# Tuning a nanobody against ribosomal protein mL49

The target is large ribosomal subunit protein mL49 from Piroplasmida.

Target sequence, possibly a single domain: MPINIHKIPFHIRRTSSDNLAVFLKYKNNKNTVFTVIRKIKGNREILLNELAIICGHRPISMPRSIVIKGNYKNKIKQYLKGIGF

Starting nanobody, numbered sequentially along the chain: QVQLVESGGGSVQAGGSLRLSCAASGKTDLILIKGWFRQAPGKEREGVAALLTNAGRTYYADSVKGRFTVSLDNAKNTVYLQMNSLKPEDTALYYCAAGYLGSYGPLDPEWYNYWGQGTQVTVSA

Computed backbone of the complex, before any changes:
Amino acid sequence: MPINIHKIPFHIRRTSSDNLAVFLKYKNNKNTVFTVIRKIKGNREILLNELAIICGHRPISMPRSIVIKGNYKNKIKQYLKGIGF
Amino acid sequence: QVQLVESGGGSVQAGGSLRLSCAASGKTDLILIKGWFRQAPGKEREGVAALLTNAGRTYYADSVKGRFTVSLDNAKNTVYLQMNSLKPEDTALYYCAAGYLGSYGPLDPEWYNYWGQGTQVTVSA
């Protein structure tokens, strides 16, 4: 049975260029990298739990984003596409 | 695509044991959860047990806690359901399922993407 993406309690909107809003940010003179996820609607706590499973450690919820230390851009994009976003 | 094949069903008397197996093949690298569901005649499909493939966390329906154990053999890409102390009310068609949502509704069939064809378990009094 196909999953109904519209019933999932969180949603990730794509950018105007039809891309998942998953970016890398570099800090400490490019010595530290973070993966940033934006355009999140709905119940973030469920998405945070899924991301913790995928990445092996807890992401940080920010007012307009979720941030996780490390480069998980491709892994997170693949996961979101796999769900159907 | 992901293909799931169950085996190990059969008939046993109450108090007996069975072990179900579910071999997964195909593109399994993004599957976060594997679960066992069952459906008795005239009833809706219900979650029995589930396991997170990366973290090993398990979930059980209250009716099977302490009697059933779900486990994973990553090398064989196979999930098992050990069913002990079986009761007639455990009689059902048992399905293996796999999904991308690891922590949301782990016993809710709505969130599972792939399904096996089922294996019958019959428990006589």

The structures and binding outcomes here are all predictions, with no experimental measurements behind them.

## 1. L30P

L30P, in the nanobody's CDR1 loop, is predicted to bind worse than the starting design. Proline restricts the backbone where leucine leaves it flexible, but neither sequence settles into a reliable position on the target, so contacts cannot explain the difference. The starting sequence remains the working design.

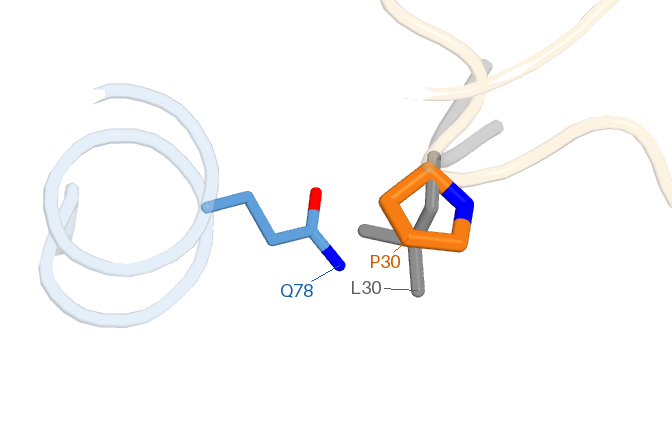
L30P near target Q78, with the old binder overlaid on the new pose, the old side chain gray, the new one orange and the target blue. Only one of the repeated predictions is pictured each time, with dashes for its possible hydrogen bonds; some don't hold up in repeat predictions, and the text doesn't count them.

## 2. N54G+N113V

N54G+N113V makes a poorer predicted binder. It removes a polar side chain from CDR2 and swaps another for a hydrophobic one in CDR3. The nanobody's placement is still uncertain, and the two effects cannot be separated. Neither mutation is kept.

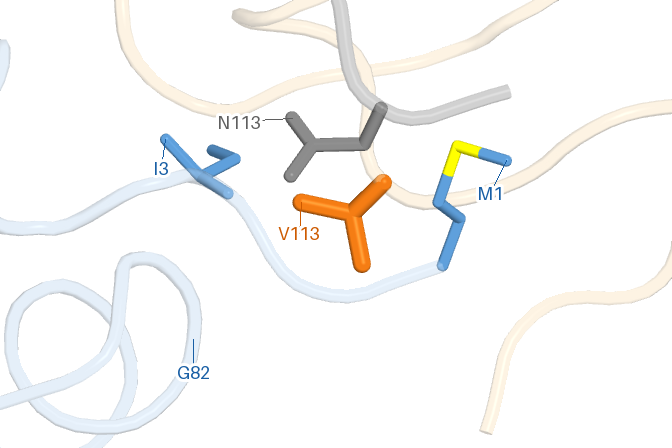
N113V beside target M1, I3 and G82.

## 3. S103T

With S103T in CDR3, the nanobody is predicted to bind better, and this variant becomes the working design. A well-defined complex now appears. The new threonine rests against target N49 and E50, hydrogen-bonding to E50 through both backbone and side chain. Serine also has a hydroxyl, so the gain probably comes from threonine's extra methyl group, which can add packing and orient the hydroxyl toward the carboxylate.

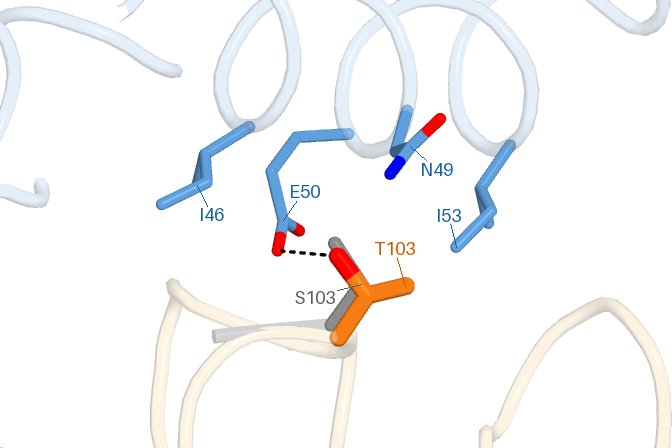
S103T with target I46, N49, E50 and I53.

## 4. Y100P

Y100P, also in CDR3, leaves predicted binding about the same. The tyrosine lies against target Y79, G82 and I83, while proline touches I3 and I83 and retains the backbone hydrogen bond to Y79. Elsewhere, binder L52 reaches target I53 and binder N113 reaches target I3, but binder L30 leaves target K75. These gains and losses may cancel. The working design keeps its tyrosine.

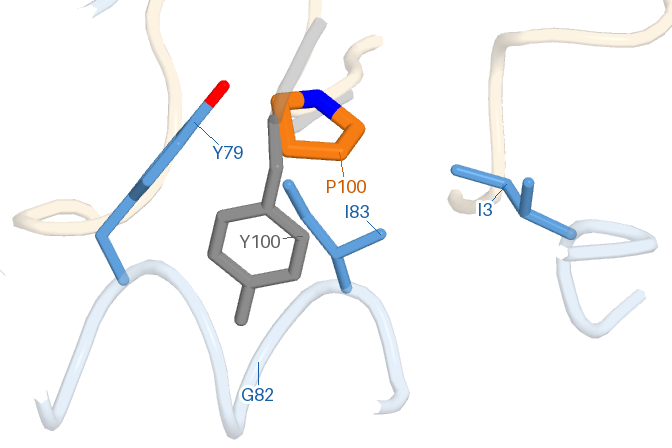
Y100P among target I3, Y79, G82 and I83.

## 5. T103A

The T103A variant is a far poorer predicted binder. Alanine lacks both the hydroxyl that bonds to target E50 and some of the bulk that meets N49 and E50. The complex is no longer well defined, suggesting that threonine anchors CDR3 at this stage. T103 stays.

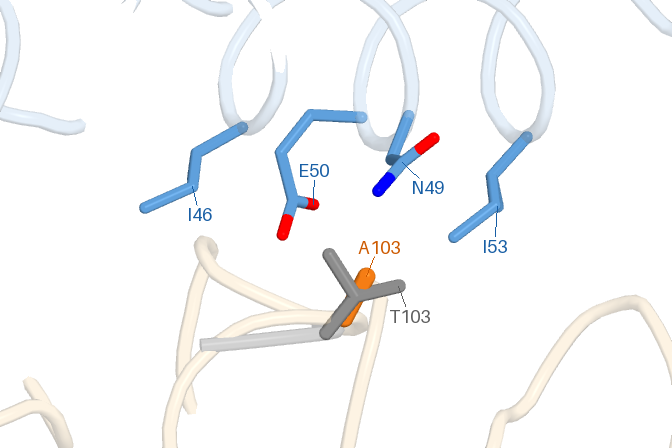
T103A facing target I46, N49, E50 and I53.

## 6. L32G+T103N

L32G+T103N is predicted to bind far worse and is dropped. Glycine removes the CDR1 side chain that covers target I53, I54 and Y79, while asparagine changes the shape and hydrogen-bonding geometry beside target E50. Either change, or both, could explain why the nanobody loses its clear placement.

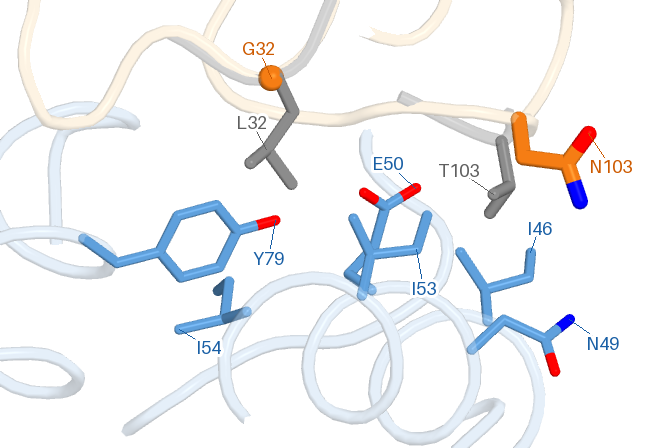
L32G+T103N overlaid on the earlier design's pose, with target N49, E50, I53, I54 and Y79.

## 7. N54I+L101F

Combining N54I+L101F yields a much poorer predicted binder, with no dependable binding geometry. In the working design, binder N54 touches target I53 and hydrogen-bonds to its backbone, a bond that an isoleucine side chain cannot make. Binder L101, in CDR3, nestles among target I8, F10 and I83, where a rigid ring may fit badly. The blame cannot be divided, and both mutations are discarded.

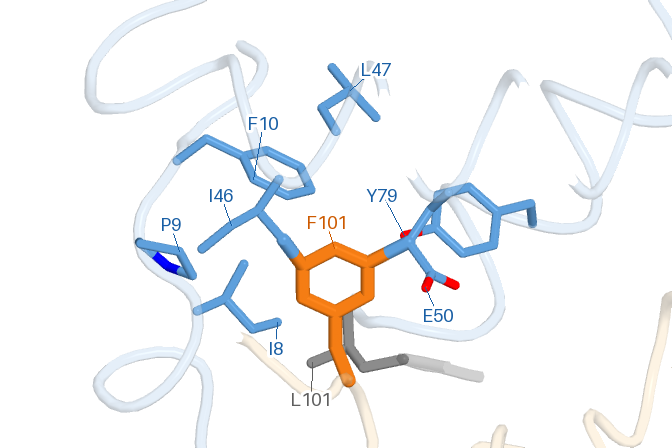
L101F amid target I8, P9, F10, I46, L47, E50 and Y79.

## 8. Y100M+Y112N

With Y100M+Y112N, the nanobody is predicted to bind much worse. Both mutations remove CDR3 aromatic rings, and the modelled complex becomes unreliable. Binder Y100 normally meets target Y79, G82 and I83, whereas binder Y112 only grazes target M1. Since proline is tolerated at position 100, lost ring contacts are an incomplete explanation; Y112 might help support the loop itself. Both tyrosines stay.

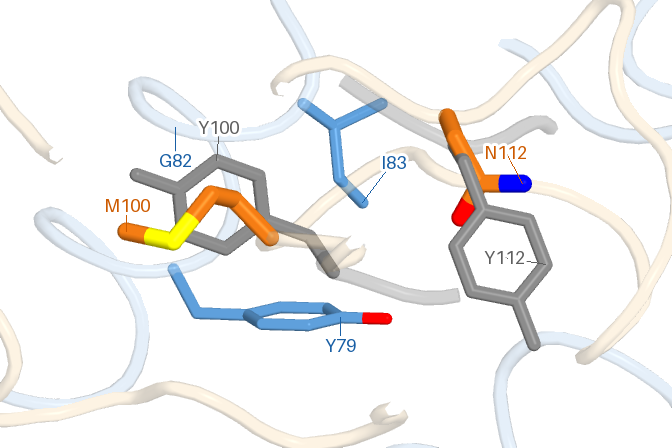
Y100M+Y112N superimposed on the earlier design's pose, near target Y79, G82 and I83.

## 9. W111F

W111F makes a far better predicted binder and joins the working design. Phenylalanine at this CDR3 position touches the same target residues as tryptophan: I3, K7 and I8. Meanwhile, binder Y100 loses its backbone hydrogen bond to target Y79. The contacts alone do not explain such a large gain, though the smaller ring may sit more comfortably against the isoleucines and the lysine's hydrocarbon stem.

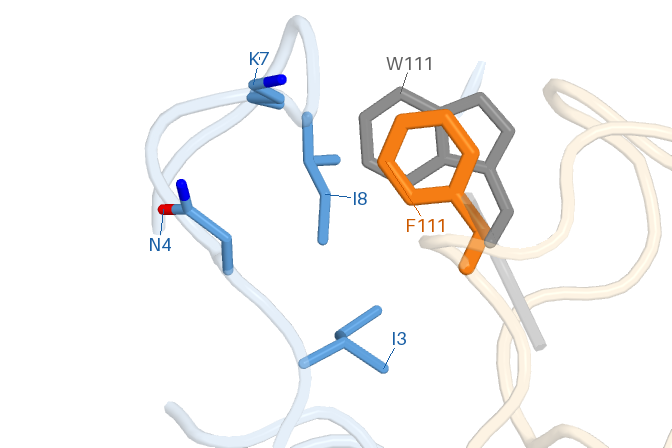
W111F alongside target I3, N4, K7 and I8.

## 10. G102R

G102R is predicted to bind worse. This CDR3 glycine hydrogen-bonds through its backbone to target E50; arginine loses that bond and leans against target I83, forming no salt bridge with E50. Nearby, binder L101 shifts from target I8 to I53 and I54, which binder L32 no longer reaches, and binder L30 also meets target I54. A long side chain here seems to rearrange the loops, so glycine is retained.

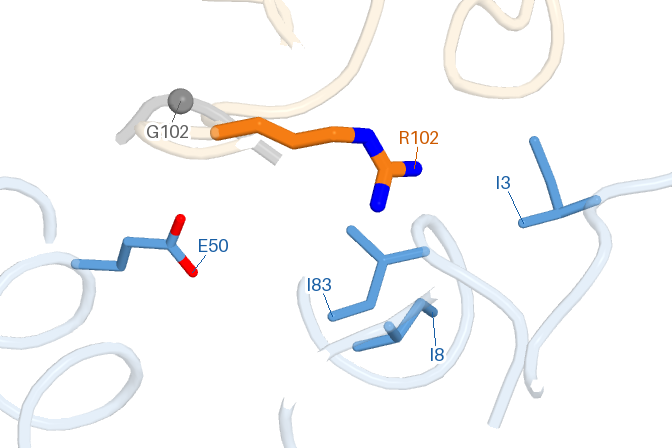
G102R with target I3, I8, E50 and I83.

## 11. N113Q

Lengthening a CDR3 side chain with N113Q gives a poorer predicted binder. Asparagine hydrogen-bonds to the backbone of target M1 and G82. Glutamine instead touches target I3 and bonds to M1 backbone to backbone. The shorter amide appears to have the reach needed to bridge M1 and G82, and it stays.

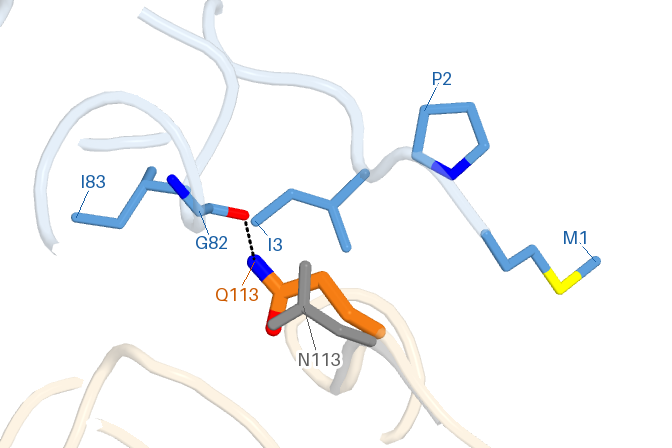
N113Q near target M1, P2, I3, G82 and I83.

## 12. L30P+G105R

The L30P+G105R variant is predicted to bind better, and both mutations are carried forward. Proline keeps leucine's contacts with target K75 and Q78 and adds Y79. Binder D29 gains a salt bridge to target K75, binder L32 meets target E50, and binder L52 meets target I53.

Position 105, in CDR3, makes no lasting target contact as either glycine or arginine. It is tempting to credit proline, but L30P alone is unfavorable in the starting design. The difference could reflect the mutations kept since then, an indirect effect of arginine, or both.

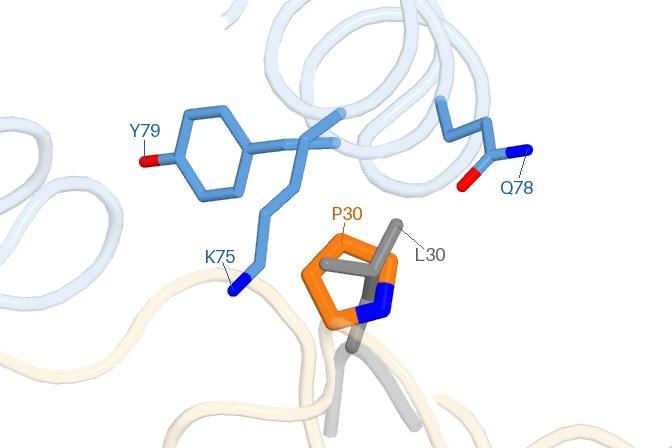
L30P beside target K75, Q78 and Y79.

## 13. L32F

L32F is a poorer predicted binder and is set aside. Like leucine, phenylalanine touches target E50, I53 and I54, but it misses Y79. Binder D29 and P30 both lose hold of target K75, and binder L52 parts from target I53. The ring probably nudges neighboring loop residues out of place.

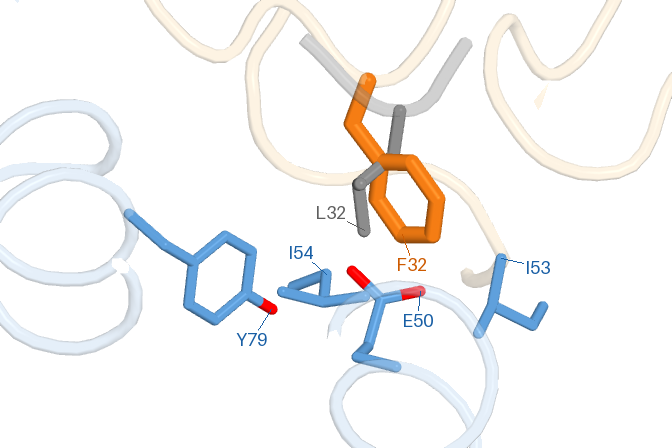
L32F against target E50, I53, I54 and Y79.

## 14. L101Y

With L101Y, the nanobody is predicted to bind far worse. Tyrosine keeps leucine's contacts with target I3, I8, F10, E50 and I83 and adds P9 and I46. However, binder D29 loses its salt bridge to target K75, and binder L32 loses target E50 and I53. Fitting a ring here may distort the wider interface, which would also agree with the earlier variant containing L101F. Leucine stays.

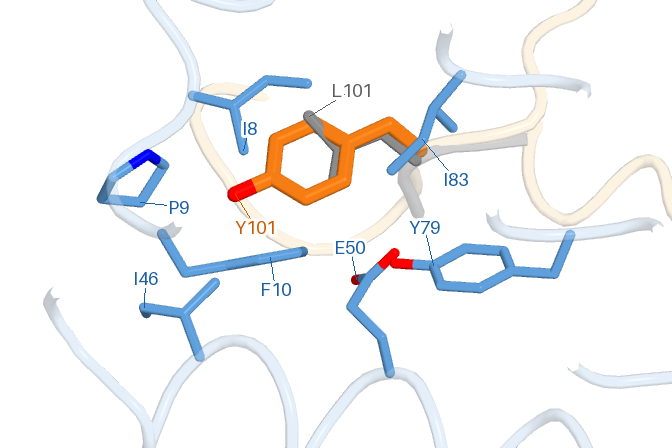
L101Y surrounded by target I8, P9, F10, I46, E50, Y79 and I83.

## 15. L32Y

L32Y produces a poorer predicted binder. Tyrosine holds target I54 and Y79 but gives up E50 and I53. Binder D29 and P30 separate from target K75, and binder Y100 from target Y79; a new backbone hydrogen bond between binder N113 and target M1 apparently cannot compensate. As with phenylalanine, the ring seems too bulky for this site, and the working design is unchanged.

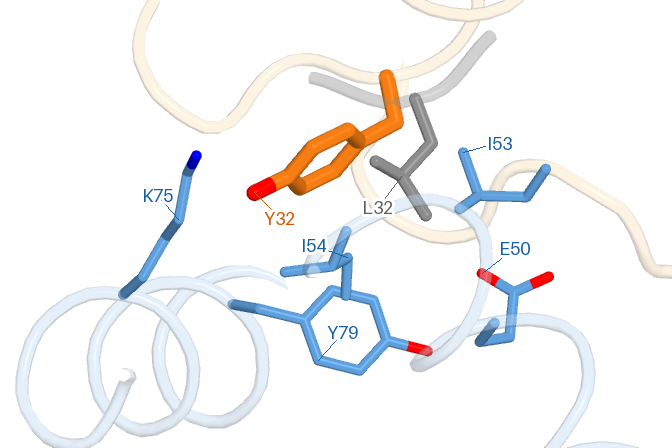
L32Y with target E50, I53, I54, K75 and Y79.

## 16. T103A

T103A, now made in the current working design, is predicted to bind worse. Alanine preserves the backbone hydrogen bond to target E50 but loses the side-chain bond and the packing against N49 and E50. Binder L32 also slips off target E50. This time the complex remains well defined, perhaps because the mutations kept since variant 5 support it. Threonine is retained.

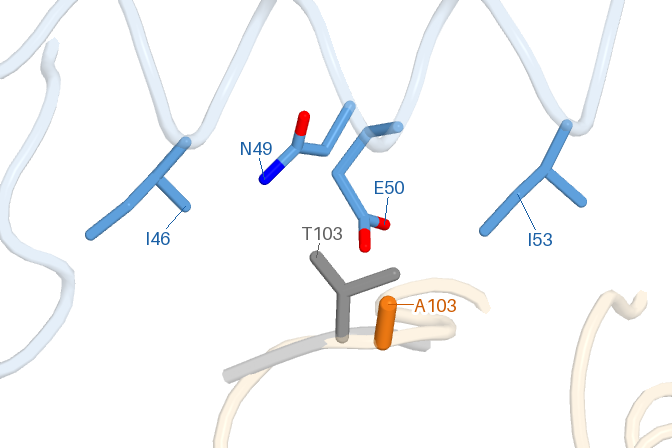
T103A next to target I46, N49, E50 and I53.

## The resulting design

The best design overall carries L30P+S103T+G105R+W111F. It is a far better predicted binder than the start, with a confidently modelled interface.

Final sequence: QVQLVESGGGSVQAGGSLRLSCAASGKTDPILIKGWFRQAPGKEREGVAALLTNAGRTYYADSVKGRFTVSLDNAKNTVYLQMNSLKPEDTALYYCAAGYLGTYRPLDPEFYNYWGQGTQVTVSA

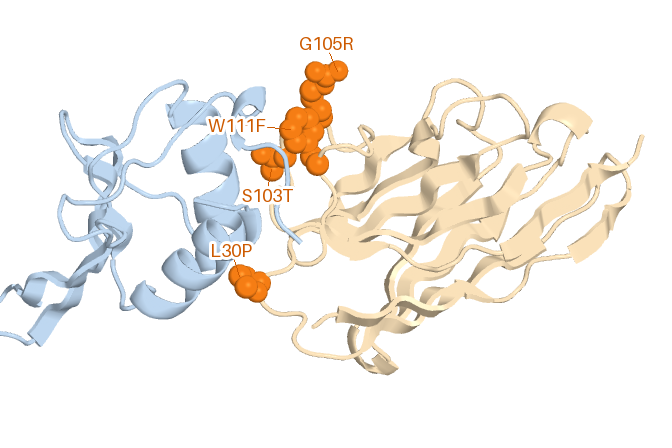
The whole final complex, with the target pale blue, the binder pale orange and side chains that differ from the start as orange spheres.

## What this target wants from a binder

The predictions favor a CDR3 that combines hydrophobic packing with hydrogen bonds to target E50. That means glycine at binder position 102, threonine at 103 and leucine at 101, against target I3, I8, F10 and I83. Phenylalanine is preferred over tryptophan at 111, and asparagine over glutamine at 113. Binder Y100 touches target Y79 and G82, though proline is tolerated there in an earlier design.

In CDR1, the favored arrangement places leucine at 32 over target I53, I54 and Y79. Proline at 30 is supported only in the company of R105. Other modelled contacts are never tested by mutation: binder D29 and E110 form salt bridges with target K75 and K7, respectively, binder L52 meets target I53, and binder Y104 covers target P9 and I46.

The predictions argue against aromatic rings at binder positions 32 and 101, arginine at 102 and a smaller side chain at 103. On this surface they favor side chains that fit without displacing their neighbors, even when a larger one would touch more of the target.